Shaping a minibinder against glutathione peroxidase

The starting design is a helical minibinder of 67 residues that lays its first and third helices against glutathione peroxidase, mostly over the enzyme's loops.

Target: MSIYEYTVTKANHESYSLAEYKNQVVLIVNTASECGFTKQFDGLEKLYQEYKGQGFTVLGFPCNQFGGQEPGSGAEAEQNCRLNYGVTFPIHEKIEVNGDNAHPLFKYIKEETKGIMGSKIKWNFTKFLVDRQGNVVARFAPTTTPEQLKKHIEKYL

Starting binder: DPEYDEYIYDMIDQMIDTGLKRAKSEKQKRLFRMMRDMLERNRKNPEIDPEKLFDAYADTIMEVLNQ

Predicted starting complex, target first:
């Protein structure tokens, strides 16, 4: 089973299959776009720009479950990311990542990375790394910097 | 690594700001201000690993705001 069995919806309400990312390395991130997140977004954008030409993308999923830092719609979140943080990677509709109403993709990637500490996402900017075959190969805490992710991404490029 | 520690401390500061913005009572505001004071003490004289402090603060803030 892989991420390619899942459908997601962009901030503009267009749905698509993650099978579009076959043969690409993907970083899936739950995001929040209220002020104060410059370092997190700058680092992710830098990774995207550095590796996108080698078959890499970042998929941002706005989420309001951690401190209410994404109160608006997915379209407002995308606008904030692009205008306030210069983000150019795809931003999706706002979703839940924990609980009964969690998006099916997040239920899946959490289960694939379930460890001793459980599967629950604890804060904004948890990262999930996906290889070119759609397999979830790693999960990184919010405290893992985008710079620290470079060696992990390069392993799968 | 001081740069990495500061990255984490900045994230914890943002969590506390979120807590203060969303606090529903003076009791909650006092708790979050105490958490900021402890963060600043740990910045100046580190006793707790910043990653462990982040995990503890994330759990505490979410628990308090969901009351």
């Amino acid at each position: 089973m892989s991420i390619y069995e899942y459908t997601v919806t962009k901030a503009n309400h267009e749905s698509y299959s993650l099978a579009e990312y076959k043969n690409q390395v993907v970083l899936i991130v739950n995001t929040a776009s209220e002020c104060g997140f410059t370092k997190q977004f700058d680092g992710l954008e830098k990774l995207y720009q550095e590796y996108k030409g080698q078959g890499f993308t970042v998929l941002g999923f706005p989420c309001n479950q951690f401190g209410g830092q994404e109160p608006g719609s997915g379209a407002e979140a995308e606008q904030n990311c692009r205008l306030n943080y210069g983000v150019t990677f795809p931003i999706h509709e706002k979703i839940e990542v924990n609980g009964d109403n969690a998006h099916p993709l997040f239920k899946y990637i959490k289960e694939e990375t379930k460890g001793i500490m459980g599967s629950k996402i604890k804060w904004n900017f948890t990262k999930f790394l996906v290889d070119r075959q759609g397999n979830v190969v790693a999960r990184f805490a919010p405290t893992t910097t985008p710079e620290q992710l470079k060696k992990h991404i390069e392993k799968y490029l | 690594d001081p740069e990495y520690d500061e990255y984490i401390y900045d994230m914890i500061d943002q969590m506390i700001d979120t807590g203060l913005k969303r606090a529903k009572s003076e009791k909650q505001k006092r708790l979050f201000r105490m958490m900021r004071d402890m963060l600043e003490r740990n910045r100046k004289n580190p006793e707790i690993d910043p990653e462990k402090l982040f995990d503890a603060y994330a759990d505490t803030i979410m628990e308090v705001l969901n009351q």

From the binder's first helix, Tyr4, Tyr7, Ile8 and Met11 cover the target's stretch from Pro142 to Gln148. Binder Met15 meets target Trp123, as do Phe54 and Met62 from the third helix, while binder Asp59 forms a salt bridge with target Lys122.

Every complex here is a computer model, and every binding outcome is a prediction drawn from it. Each mutant is compared with the template, the best design so far.

Is binding preserved when binder Ala58 goes to Arg? No, it is predicted to fall. This third-helix alanine only grazes target Lys122 and Trp123, and with arginine the model finds no reliable placement for the binder. A long, positive side chain may be unwelcome beside a lysine.

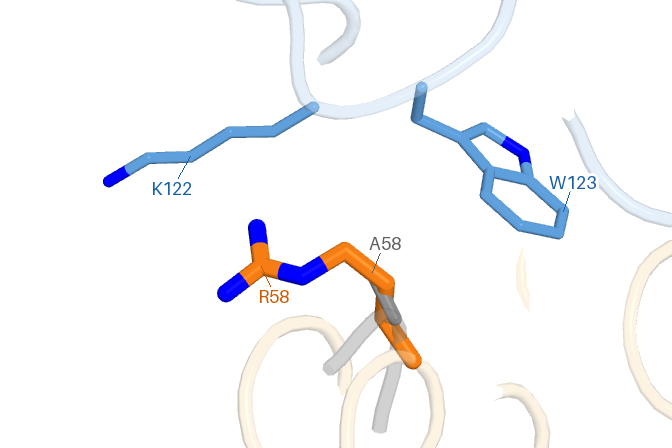
Ala58 to Arg near target Lys122 and Trp123, with the old side chain gray, the new one orange and target residues blue. Only one of the repeated predictions is pictured each time, with dashes for its possible hydrogen bonds; the text counts only contacts that most of the models share.

How does Ala58 to Lys alter the interaction? The modelled interaction is diminished. Again the light touch on target Lys122 and Trp123 gives way to an uncertain complex, so either charge or length could be the trouble.

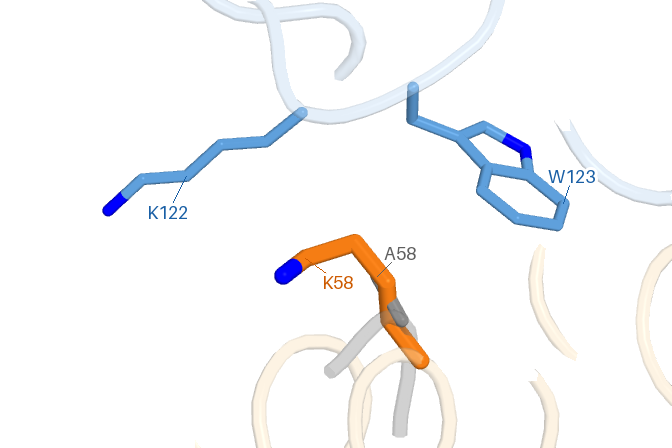
Ala58 to Lys beside target Lys122 and Trp123.

Could Ala58 to Leu weaken binding? Yes, it likely does, and the binder's placement is again doubtful. Leucine is neutral, so charge cannot explain all three losses. Limited room beside target Lys122 and Trp123 would fit them all.

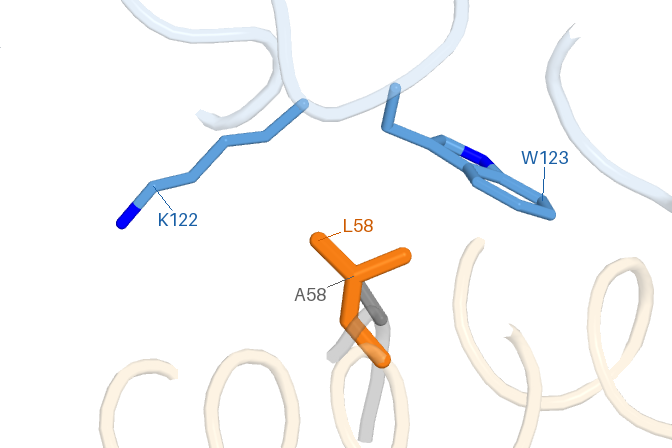
Ala58 to Leu beside target Lys122 and Trp123.

Does binding survive Phe54 to Tyr together with Ala58 to Gly? It is predicted to weaken. Binder Phe54 rests against target Trp123, Pro142 and Thr143, but the mutant has no dependable pose. Tyrosine brings a hydroxyl to a largely nonpolar patch and glycine can loosen a helix, so either swap could be responsible.

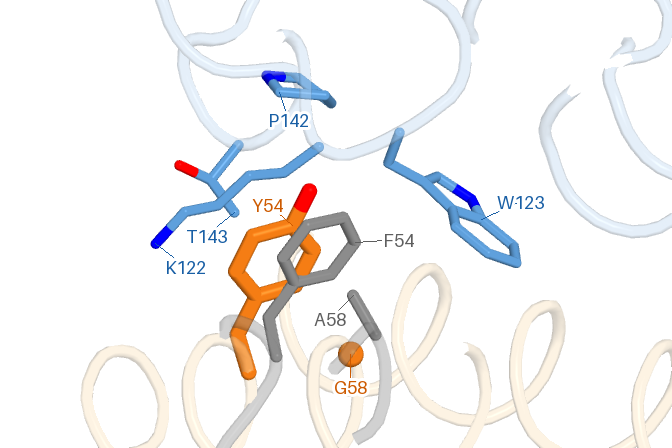
Phe54 to Tyr and Ala58 to Gly, with target Lys122, Trp123, Pro142 and Thr143.

What does Phe54 to Ile do to the interaction? It diminishes it in the prediction, leaving the docking uncertain. Isoleucine is still hydrophobic, which suggests that spanning target Trp123, Pro142 and Thr143 takes the reach of a flat ring. The starting design remains the template.

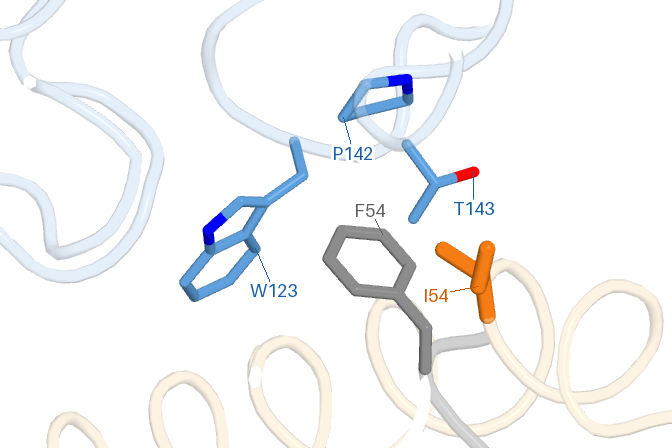
Phe54 to Ile near target Trp123, Pro142 and Thr143.

Could Ile8 to Ala weaken the interaction? Unlikely; it should strengthen it greatly. Both side chains touch target Thr143 from the first helix, but with alanine, binder Tyr7 gains target Pro146, Met11 gains Gln40, and Gln14 gains Phe37. The smaller residue may let the whole helix settle closer. This mutant becomes the template.

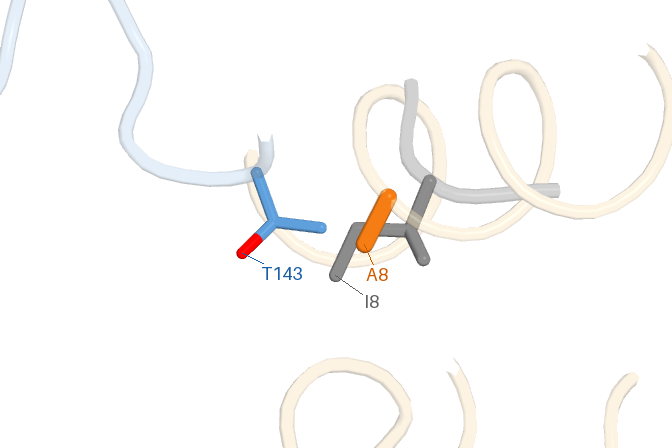
Ile8 to Ala beside target Thr143.

Is binding preserved with Asn42 to Ala? Yes, predicted binding is essentially preserved. This position lies on the binder's second helix, where neither residue keeps contact with the target. Binder Glu51 picks up target Ala141 to no evident benefit, and the template stays.

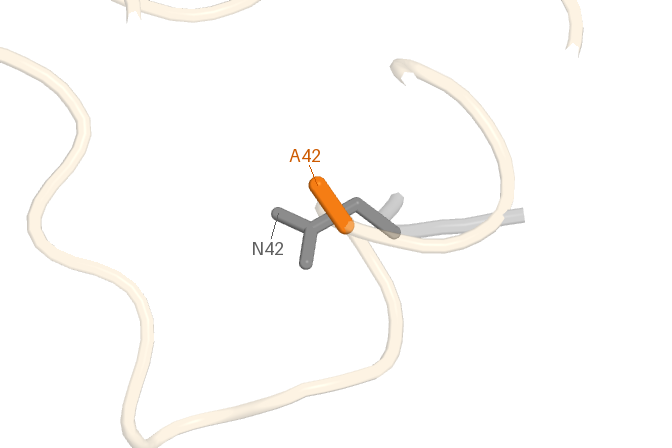
Asn42 to Ala, with no target residue close enough to be drawn.

How does Met15 to Leu change the interaction? The computed interaction is sharply diminished. Both residues reach target Trp123 from the first helix, but binder Tyr7 loses target Lys39 and Gln40, while Met11 gains Thr143. Perhaps branched leucine shifts a helix that flexible methionine lets lie comfortably. The swap is dropped.

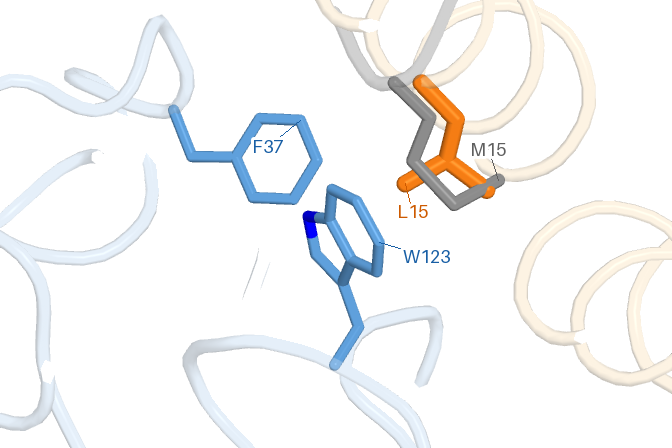
Met15 to Leu with target Phe37 and Trp123.

Could Glu51 to Lys, paired with Ala58 to Glu, weaken binding? Yes, a large loss is expected. On the third helix, Glu51 only brushes target Thr143 and Gln148, whereas Lys51 rests on Thr143. Glu58 presses against target Lys122 without forming a salt bridge, and binder Asp59 loses its packing there, as Thr18 does on target Trp123. Crowding at 58 is plausible again, but the swaps cannot be separated, and neither is kept.

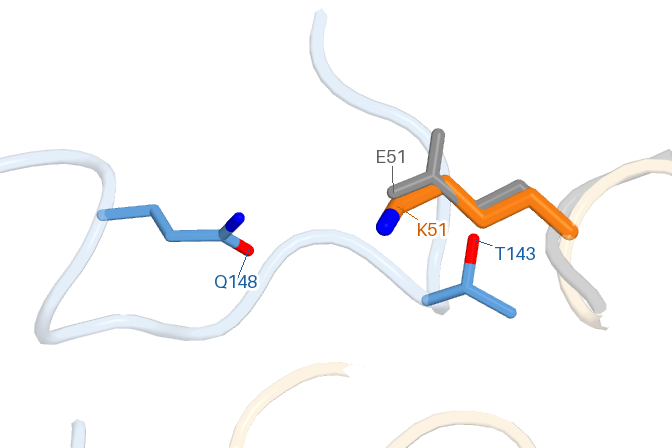
Glu51 to Lys with target Thr143 and Gln148.

Does binding hold with Phe54 to Val? No, it is predicted to drop steeply. Valine keeps target Thr143 but gives up Trp123 and Pro142. Binder Ala58 and Ile61 now meet Trp123, apparently without making up for the missing ring, so Phe54 stays.

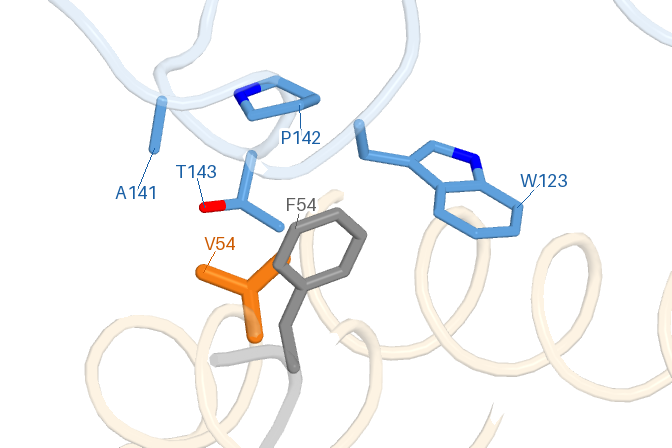
Phe54 to Val among target Trp123, Ala141, Pro142 and Thr143.

How do Gln14 to Asn and Met62 to Asn together alter the interaction? The modelled interaction is enhanced. On the first helix, Asn14 keeps target Phe37 and trades a hydrogen bond to the Gly36 backbone for one to Gln69. On the third, Asn62 gives up target Phe66, keeps Trp123 and hydrogen-bonds to the Lys122 backbone. The binder's terminal Gln67 also reaches target Phe66 and Gly67. Short amides may suit these exposed loops, though neither swap can be credited alone. Both enter the template.

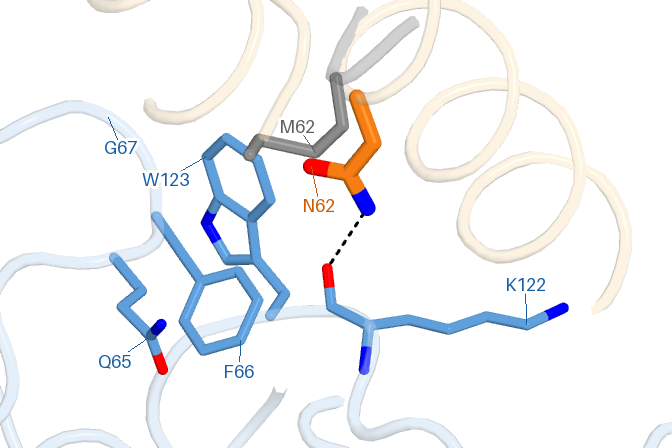
Met62 to Asn with target Gln65, Phe66, Gly67, Lys122 and Trp123.

Could Met11 to Phe weaken the interaction? Unlikely; it should strengthen it. This first-helix methionine touches target Gln40, Pro142 and Thr143, and phenylalanine keeps these while adding Phe37 and Trp123. Its ring plausibly fills the space between those aromatic side chains. Binder Tyr4 also gains a hydrogen bond to target Lys151, and Tyr7 reaches Phe37 and Thr144, although Asn14 loses its bond to Gln69. Phe11 joins the template.

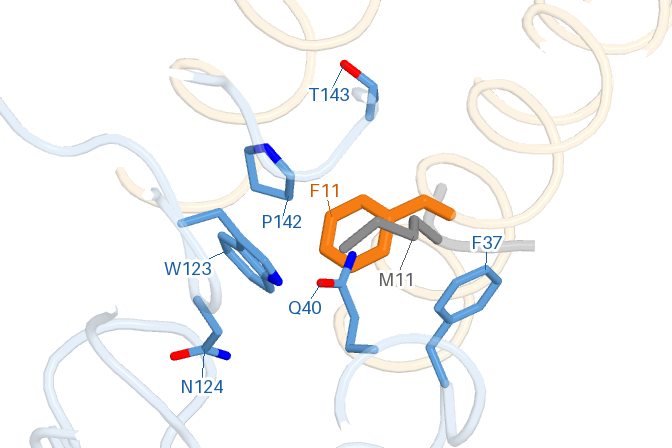
Met11 to Phe among target Phe37, Gln40, Trp123, Pro142 and Thr143.

Is binding preserved if Ala8 returns to Ile? No, predicted binding is much reduced. Isoleucine still touches target Thr143, but binder Tyr4 loses Glu147 and Lys151, and Tyr7 loses Thr144. New hydrogen bonds from these tyrosines, to the Thr143 backbone and Gln40 respectively, do not appear to compensate. Alanine stays.

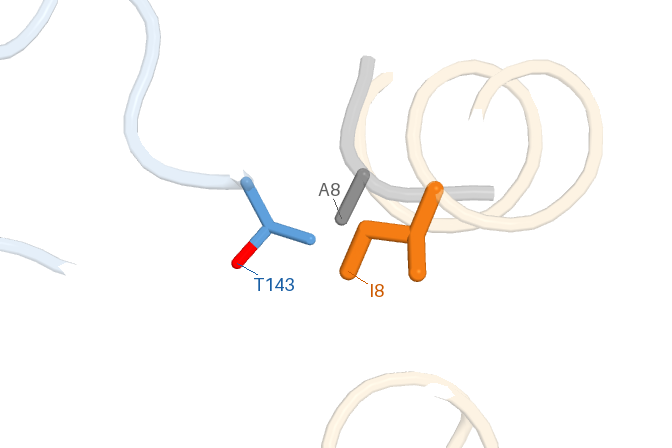
Ala8 to Ile beside target Thr143.

What do Tyr7 to Leu and Phe11 to His do to the interaction? Together they greatly diminish it in the model. Tyr7 spreads over target Phe37, Lys39 and Thr143 through Pro146, while leucine holds only Lys39 and Thr145. His11 hydrogen-bonds to target Gln40, keeps Trp123 and Pro142 and adds Phe125, but loses Phe37 and Thr143. Reduced aromatic coverage is a likely cause, though each swap's share is unknown. Both are discarded.

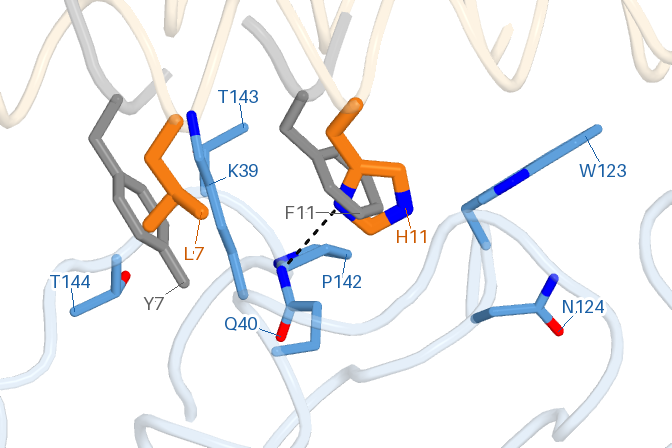
Tyr7 to Leu and Phe11 to His, with target Lys39, Gln40, Trp123, Pro142, Thr143 and Thr144.

Could Ala8 to Val weaken binding? Yes, it likely weakens it a great deal. Valine keeps target Thr143, yet binder Tyr4 and Tyr7 lose the same partners as with isoleucine. Both residues branch close to the backbone, which may prop the helix away from the target or make it less stable. The template keeps alanine.

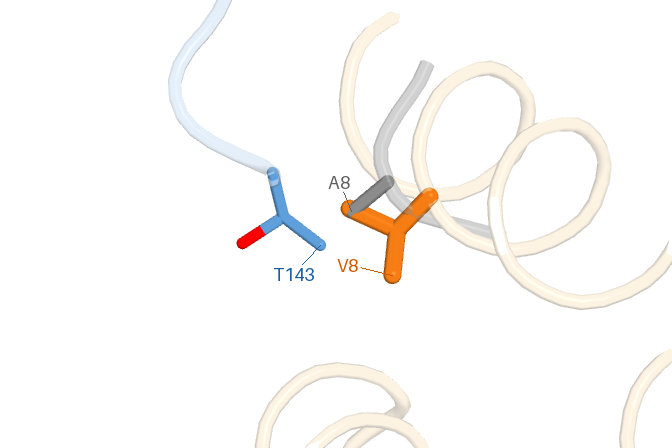
Ala8 to Val beside target Thr143.

Is binding retained with Ile61 to Ser? No, it is predicted to be reduced. Serine still touches target Trp123 from the third helix, but offers less nonpolar surface. Farther off, binder Tyr7 and Asp10 lose target Phe37, and Tyr4 loses its bond to Lys151. Isoleucine may help brace the binder, and it stays.

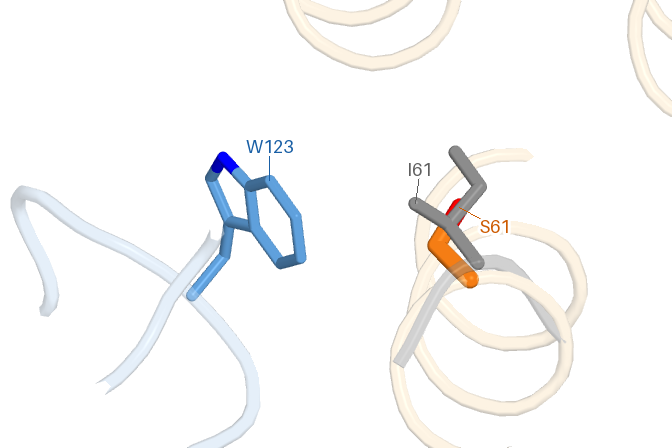
Ile61 to Ser beside target Trp123.

How does Leu65 to Phe affect the interaction? The predicted interaction is about unaltered. Near the end of the third helix, leucine just skims target Gly67, and phenylalanine finds no lasting partner. Binder Gln67 gains contacts with target Gln65 through Gly67, while Thr18 and Asp59 lose some packing. The template is unchanged.

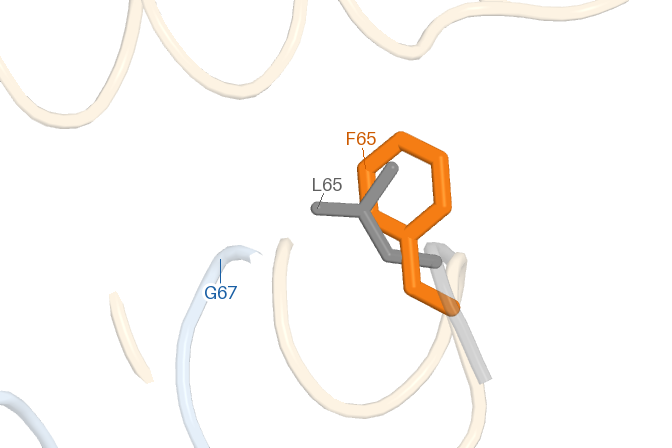
Leu65 to Phe near target Gly67.

The best design overall therefore carries Ile8 to Ala, Met11 to Phe, Gln14 to Asn and Met62 to Asn. It is predicted to bind far better than the starting design, with a confidently modelled interface.

Final binder: DPEYDEYAYDFIDNMIDTGLKRAKSEKQKRLFRMMRDMLERNRKNPEIDPEKLFDAYADTINEVLNQ

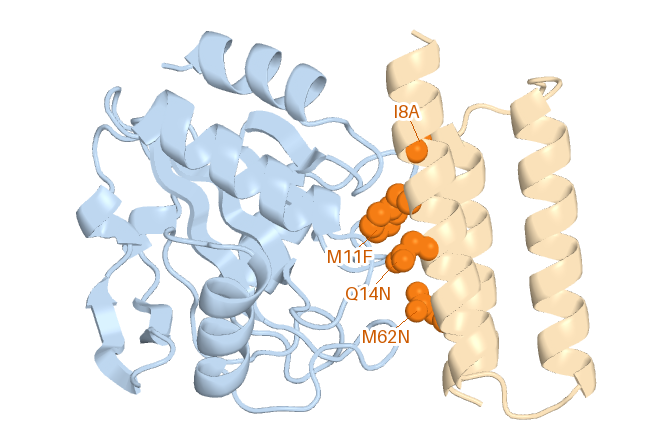
The final complex, with the target pale blue, the binder pale orange and the side chains that differ from the start as orange spheres.

So what does this target want? The predictions favor nonpolar cover around its Phe37, Trp123, Pro142 and Thr143, supplied by aromatic rings at binder positions 11 and 54, flexible methionine at 15 and hydrophobic isoleucine at 61. Binder Tyr4 and Tyr7 extend the interface along target Thr143 to Lys151. Beside these large residues, the models favor alanine at binder positions 8 and 58. At the rim, they favor Asn14 and Asn62 as a pair, and binder Asp55 and Asp59 meet target Lys122 with salt bridges.

The predictions argue against branched residues at binder positions 8 and 15, bulk at 58, aliphatic replacements for Phe54, serine at 61, and giving up Tyr7 and Phe11 together. The swaps tried at 42 and 65, which have little or no contact with the target, make no clear difference.